Q: The target is a resolvase from Nodosilinea sp. LEGE 07088, and the binder is a nanobody.

Target: MGATAEDAMPLLSVEAVQKYLNRSRASVYRYANTDPDLLNPPYDSTKLNPEVRRDKDDPLEFRPQEVRRFAEEVLGLHPTIQIQPPEETLTHDLMRQMLQELRAIRELLEGREME

Starting nanobody: QVQLVESGGGLVQAGGSLRLSCVVSGSDLDDYDVGWYRQAPGKQRELVAAIEIDGHLRYVDSVKGRFTISKDNAKKTVYLQMNSLKPEDTADYFCNLVADDEYGRSVWGQGTQVTVSS

Predicted starting complex, target first:
């Protein structure tokens, strides 16, 4: 196992988190640990903690493990989609493919893409 | 533009009740997560209760069974009924709306102070 397998984990967009949690975009933003005066607030276990951003105009993105933690610990949910790579043989390509599939599913399922 | 005005705070003895109101102007409530937050001196602002757009209700554990959030879409007003108040509930209470848009913009009121004496 490489020293930083988690560096290759696909990140989830706000829209992907909406689908995971079955919640509105407004709710995901309300859950998110953001601050208008501090680009990257310190970790807060009562909130959904995004990955650090370089600029306030960058979209919020979340590690799949953090989304699962929030769903289980804060919302009391058990999301049905597994994001963890299967065993140690999973590669960066599979993780990237999972993110791409979530994006594609989002595009197909959102009310805007095929209408 | 959307504005929020809270009212209903004040001084109350422990075990008492207060009802907070938050009147919203400049928009309907339908497209927002609505919520109440509180902030005690020297502490971070924390969620108290929320009504999510899809109808889910959230309460912080310390207020469950004592506080009830509700809204009246026709009056564009969000309420927080606070019963069985404790000194620990002393804080500034803020109404909050979060838009269901790509930026998730929040709108905050100026707050209303609740002080619970023992």

How does this design sit?

A: The structures and binding changes are all computed predictions, unconfirmed by measurement. Numbering is sequential along each chain, with no antibody scheme.

The nanobody covers an arginine-rich helix and adjoining loop. In CDR1, Asp33 forms a salt bridge with target Arg30 and a hydrogen bond with Ser27. In CDR2, Glu52 pairs with target Arg23 and Arg30 and hydrogen-bonds to Tyr31. In CDR3, Val98 rests against target Ala26 and Arg30, while Asp100 hydrogen-bonds to the backbone of target Arg25 and Ala26.

Q: With that nanobody as the baseline, what does Asp33→Ser + Arg58→Asp + Gly104→Glu do?

A: Predicted affinity falls sharply, and no reliable pose emerges. Serine cannot keep Asp33's salt bridge, and Arg58 had rested against target Tyr31 and Leu75, but the trial isolates no single swap.

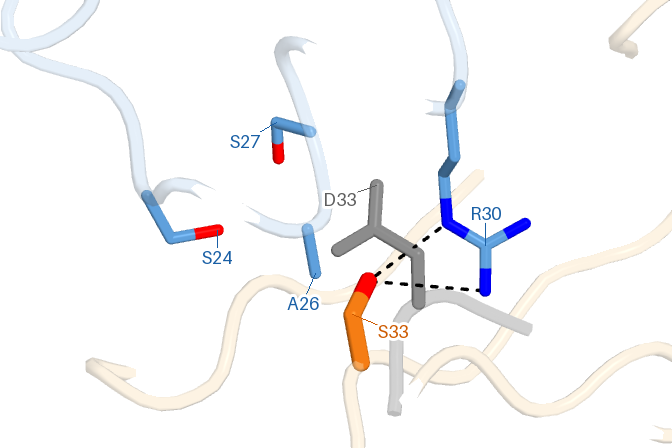
Asp33→Ser near target Ser27 and Arg30, with the old side chain gray, the new one orange and target residues blue. Here and below, any dashes link polar atoms that lie close in one sampled model; the text goes by what most predictions agree on, which may be fewer bonds.

Q: And Gly104→Trp alone?

A: Computed binding goes far down, leaving the nanobody's placement uncertain. This CDR3 glycine only grazes target Tyr29. The loop may need its flexibility or small size.

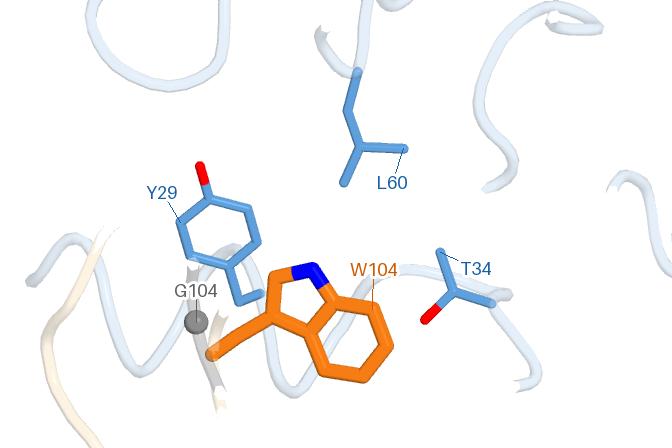
Gly104→Trp with target Tyr29, Thr34 and Leu60.

Q: What about Asp54→Gln in CDR2?

A: Predicted binding is improved, and this becomes the baseline. Aspartate skimmed target Asn22, Arg23 and Ser24, whereas glutamine lies against Arg23, probably thanks to its longer reach. Binder Glu52 also gains packing against target Arg30.

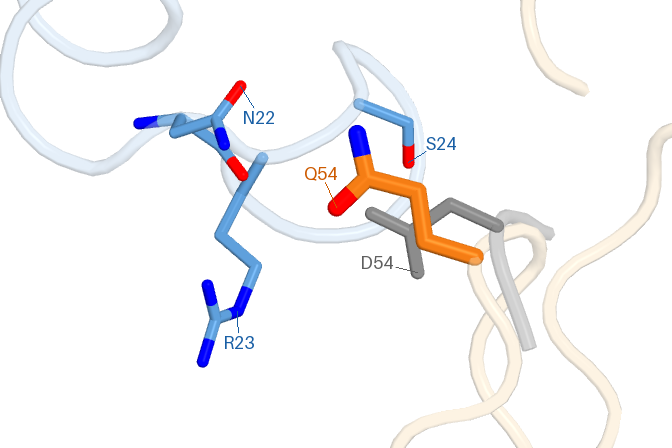
Asp54→Gln beside target Asn22, Arg23 and Ser24.

Q: How does Asp33→Asn + His56→Gln + Glu102→Lys fare?

A: It is predicted to destabilize the complex greatly, with no dependable pose. His56 had hydrogen-bonded to target Arg23, and Glu102's backbone to target Tyr29. Removing two acids and adding a lysine plausibly suits this positive surface poorly.

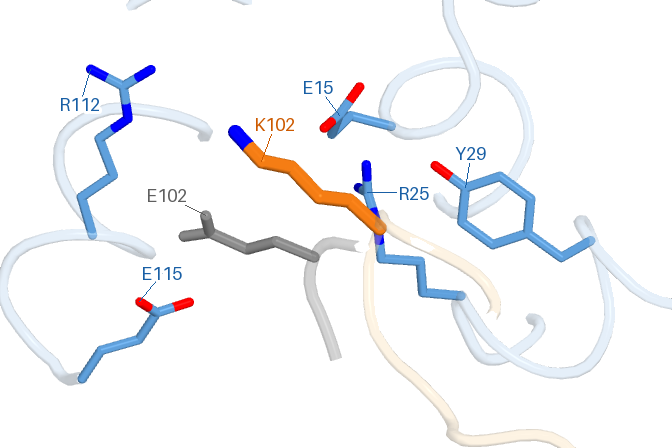
Glu102→Lys overlaid on the earlier pose, near target Arg25 and Tyr29.

Q: What happens with Ile53→Val?

A: Predicted affinity falls steeply. This CDR2 isoleucine rests on target Ser24, and the valine variant cannot be placed reliably. That contact does not explain so large an effect from losing one carbon.

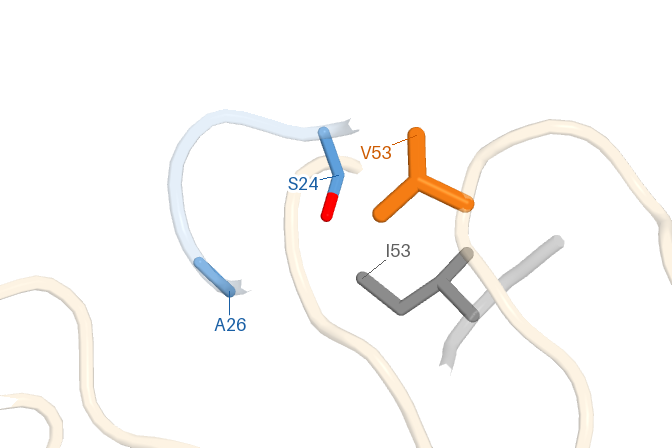
Ile53→Val beside target Ser24 and Ala26.

Q: And Tyr103→Lys in CDR3?

A: Computed binding goes up, so the swap is kept. Both residues only brush target Tyr29, and binder Glu52 loses its added packing against target Arg30, so the contacts leave the gain unexplained.

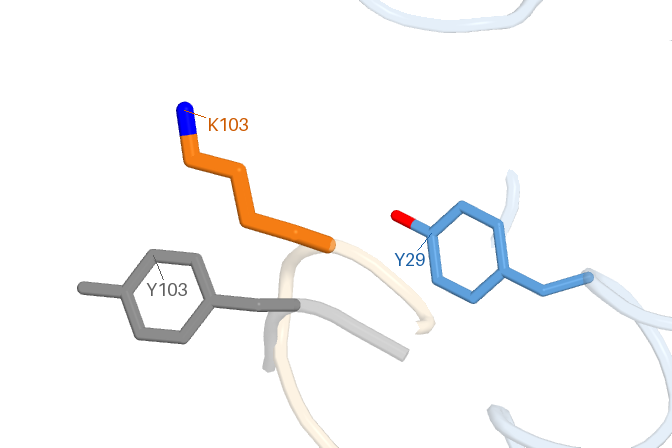
Tyr103→Lys beside target Tyr29.

Q: What comes of Asp28→Thr + Arg58→Gln + Asp100→Glu?

A: Predicted affinity rises, and all three join the baseline. Arg58 touched target Leu75 but held a positive charge near target Arg30. Glutamine hydrogen-bonds to that arginine instead, plausibly turning repulsion into attraction. Glu100 retains the hydrogen bonds to the target backbone and shifts its packing from Ala26 to Arg25. Position 28 makes no lasting contact either way. The individual contributions cannot be separated.

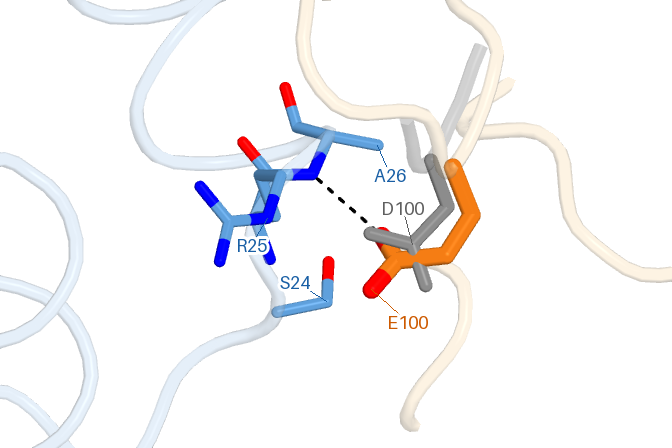
Asp100→Glu with target Ser24, Arg25 and Ala26.

Q: How about Asp33→Glu + Glu52→Arg + Ala99→Lys?

A: Predicted binding is greatly reduced, and the pose is unresolved. Arginine replaces an acid that paired with target Arg23 and Arg30, while lysine adds positive charge near target Ala26. Repulsion is a likely contributor.

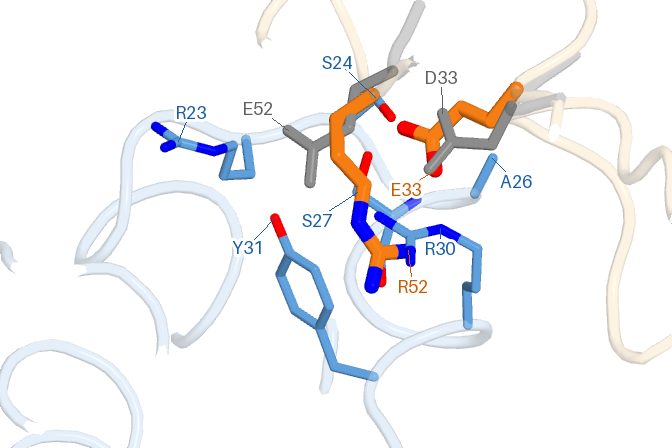
Asp33→Glu + Glu52→Arg overlaid on the earlier pose, with target Arg23, Ser27, Arg30 and Tyr31.

Q: And Asp33→Leu + Gln54→Asp + Gly104→Tyr?

A: Computed binding goes down sharply, without a trustworthy pose. The trial removes an acid paired with target Arg30, reverses the earlier swap beside target Arg23 and enlarges the CDR3 glycine. Any of these could matter.

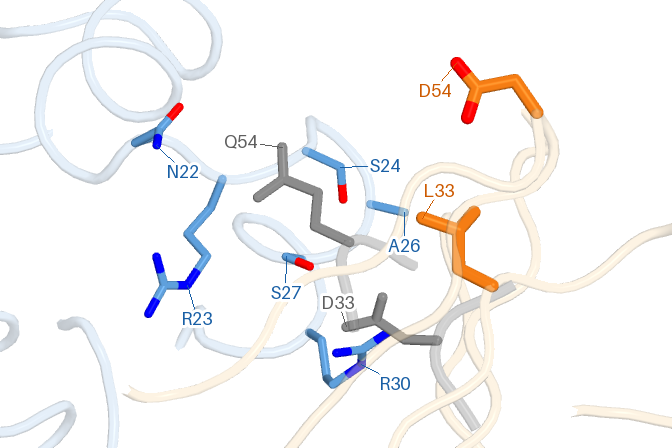
Asp33→Leu + Gln54→Asp near target Arg23, Ser27 and Arg30.

Q: What does Ile53→Pro + Val98→Ile + Glu102→Leu do?

A: It scores below the baseline in predicted binding. Pro53 still meets target Ser24, and Ile98 target Ala26 and Arg30, but position 102 loses its backbone hydrogen bond to target Tyr29. Leucine has the same backbone atoms, so the loop may have shifted. New packing by binder Ala50 and Glu52 does not compensate.

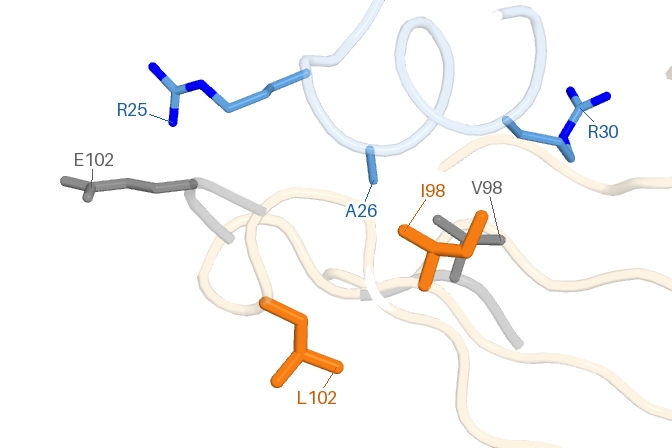
Val98→Ile + Glu102→Leu with target Arg25, Ala26 and Arg30.

Q: And Ile53→Leu + Glu100→Asp + Asp101→Ile?

A: Predicted affinity falls. Leu53 keeps the contact with target Ser24, and position 101 stays marginal. Asp100 holds the bonds to the target backbone and trades packing against Arg25 for a salt bridge. These contacts offer no clear cause.

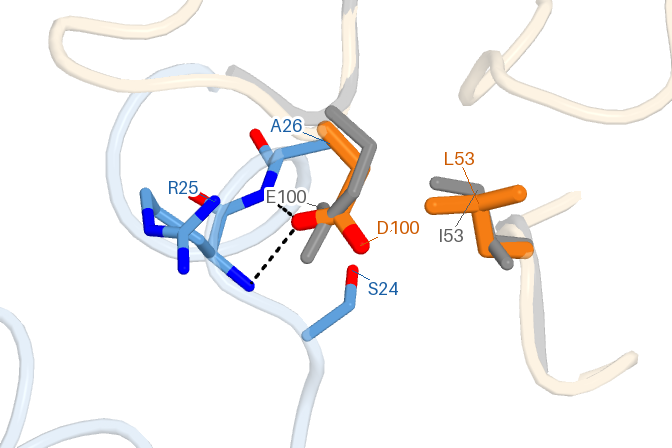
Glu100→Asp + Ile53→Leu beside target Ser24, Arg25 and Ala26.

Q: What about Gln54→Ser?

A: Predicted binding is reduced. Serine hardly reaches target Asn22 and Arg23, so glutamine's packing against Arg23 is lost. As with aspartate, the side chain seems too short.

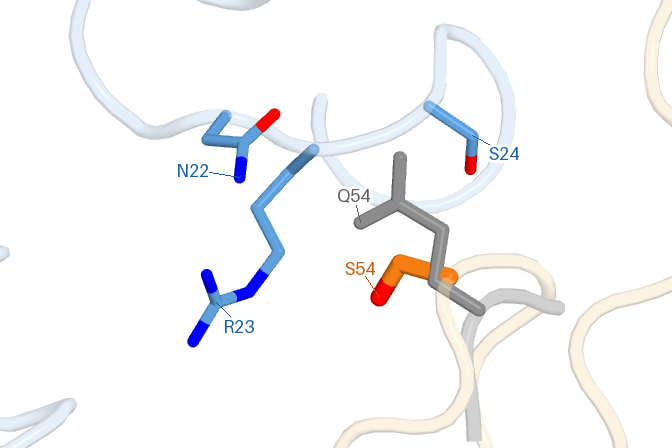
Gln54→Ser near target Asn22, Arg23 and Ser24.

Q: How does Asp33→Met + Ala99→Pro + Glu102→Asp turn out?

A: It is predicted to destabilize the complex severely, and no convincing arrangement appears. Methionine cannot reproduce Asp33's polar bonds to target Ser27 and Arg30, and proline may distort CDR3.

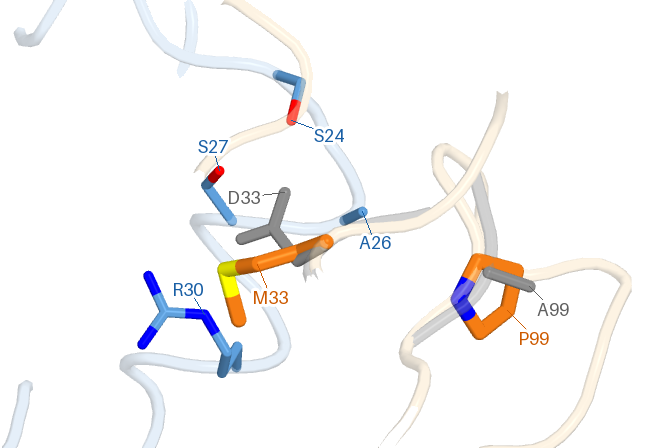
Asp33→Met + Ala99→Pro overlaid on the earlier pose, near target Ala26, Ser27 and Arg30.

Q: And Ala50→Pro + Ala99→Tyr + Glu100→Asn?

A: Computed binding goes far down, with placement uncertain. Ala50 lay just within reach of target Arg30, and Ala99 of target Ala26. Proline could strain the backbone, tyrosine could crowd the interface, and asparagine removes a negative charge beside target Arg25.

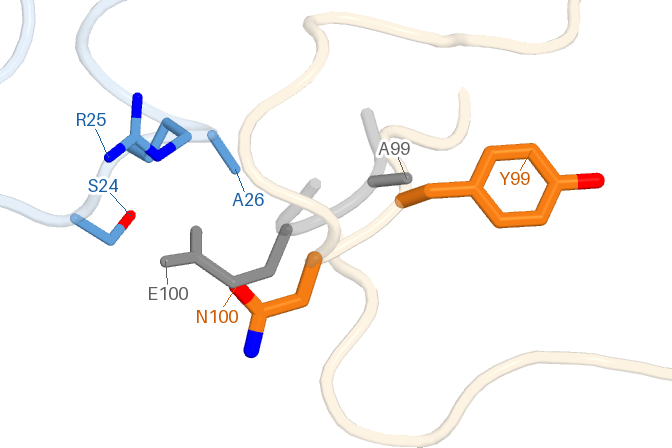
Glu100→Asn + Ala99→Tyr overlaid on the earlier pose, with target Arg25 and Ala26.

Q: What follows from Asp33→Ser + Ile53→Gln + Gln58→Phe?

A: Predicted affinity falls a long way, and no pose is credible. The swaps remove both Asp33's salt bridge and Gln58's hydrogen bond to target Arg30, and alter the residue resting on target Ser24. Their separate costs are unknown.

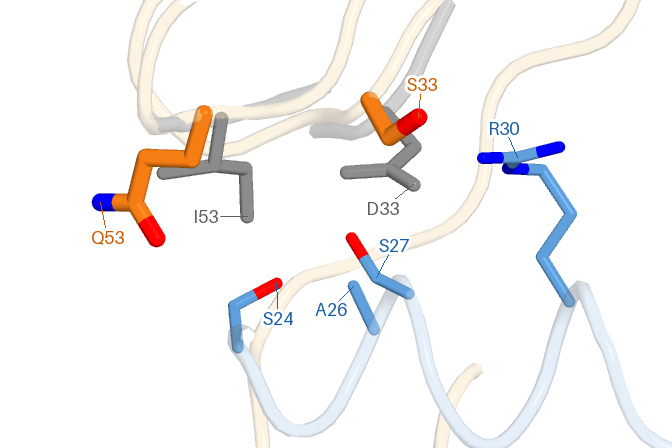
Asp33→Ser + Ile53→Gln overlaid on the earlier pose, near target Ser24, Ser27 and Arg30.

Q: And Asp30→Ser in the nanobody's CDR1?

A: Predicted binding is essentially unchanged, and the baseline keeps aspartate. Neither residue steadily touches the target, which suggests that an acid's value depends on where it sits.

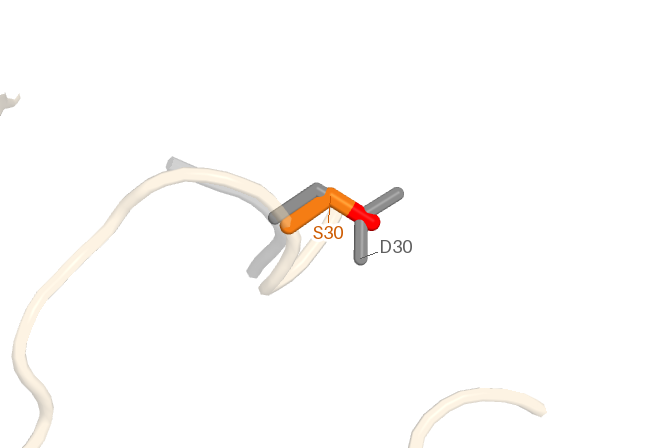
Asp30→Ser, with no target residue close enough to draw.

Q: What about Tyr32→Phe + Ala99→Ser + Asp101→Trp?

A: Computed binding goes up, and all three are carried forward. Asp101 only grazed target Arg25 and Tyr29, whereas tryptophan lies against Arg25, and aromatic rings generally suit arginine's flat, charged end. Position 32 still lacks steady contact, and position 99 still skims target Ala26. Trp101 is a plausible contributor, but it is not isolated.

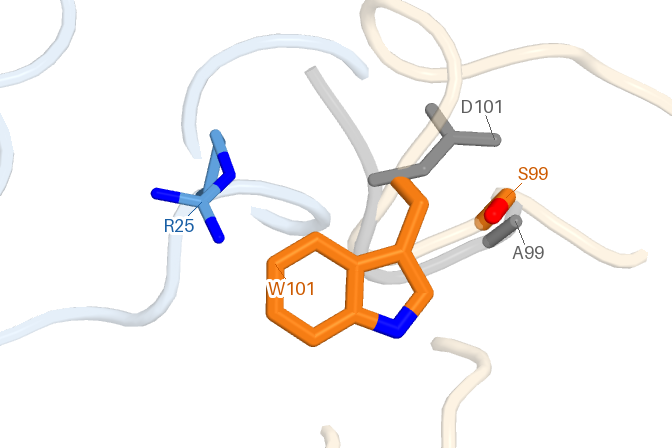
Asp101→Trp + Ala99→Ser with target Arg25.

Q: And Ala50→Leu + Glu52→Arg + Ile53→Tyr?

A: Predicted binding is greatly reduced, with no reliable pose. Glu52's salt bridges to target Arg23 and Arg30 cannot survive the charge reversal, and its two bulkier neighbours may crowd CDR2.

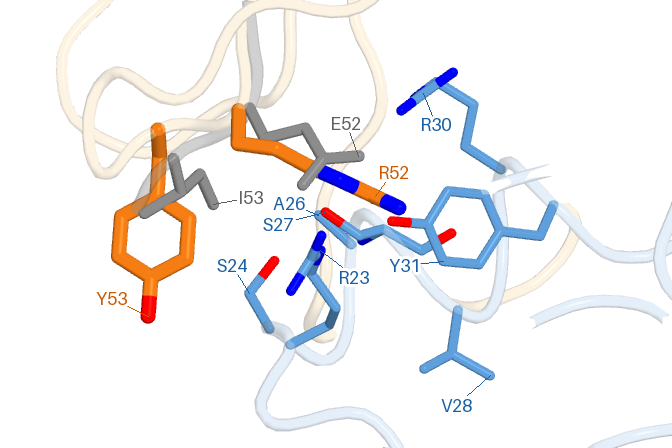
Glu52→Arg + Ile53→Tyr overlaid on the earlier pose, with target Arg23, Ser24, Arg30 and Tyr31.

Q: Which design is best overall?

A: The one carrying Asp28→Thr + Tyr32→Phe + Asp54→Gln + Arg58→Gln + Ala99→Ser + Asp100→Glu + Asp101→Trp + Tyr103→Lys. Its predicted binding is far above the start's, and its interface is confidently modelled.

Sequence: QVQLVESGGGLVQAGGSLRLSCVVSGSTLDDFDVGWYRQAPGKQRELVAAIEIQGHLQYVDSVKGRFTISKDNAKKTVYLQMNSLKPEDTADYFCNLVSEWEKGRSVWGQGTQVTVSS

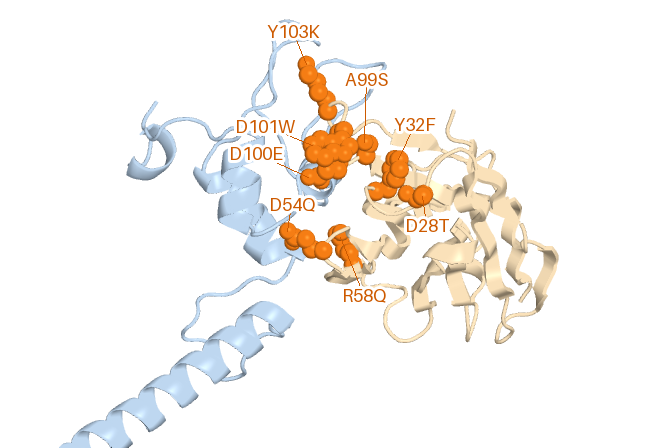
The final complex, with the target pale blue, the binder pale orange and the side chains changed from the start as orange spheres.

Q: What does this target want from a binder?

A: The predictions favor well-placed partners for its arginines. Binder Asp33 and Glu52 supply acids for target Arg30, with Glu52 also reaching Arg23. Every trial replacing either fares far worse, though neither is swapped alone. Neutral Gln54 and Gln58 offer packing against target Arg23 and a hydrogen bond to target Arg30, respectively, and His56 also bonds to Arg23. Target Arg25 takes a salt bridge and backbone hydrogen bonds from Glu100, plus aromatic packing from Trp101.

Around these, the favored design has Ile53 on target Ser24, Val98 on target Ala26 and Arg30, and Lys103 now against target Tyr29. The predictions argue against valine at binder position 53, short side chains at 54 and bulk at 104, and, less directly, against positive charge at 52 or 58.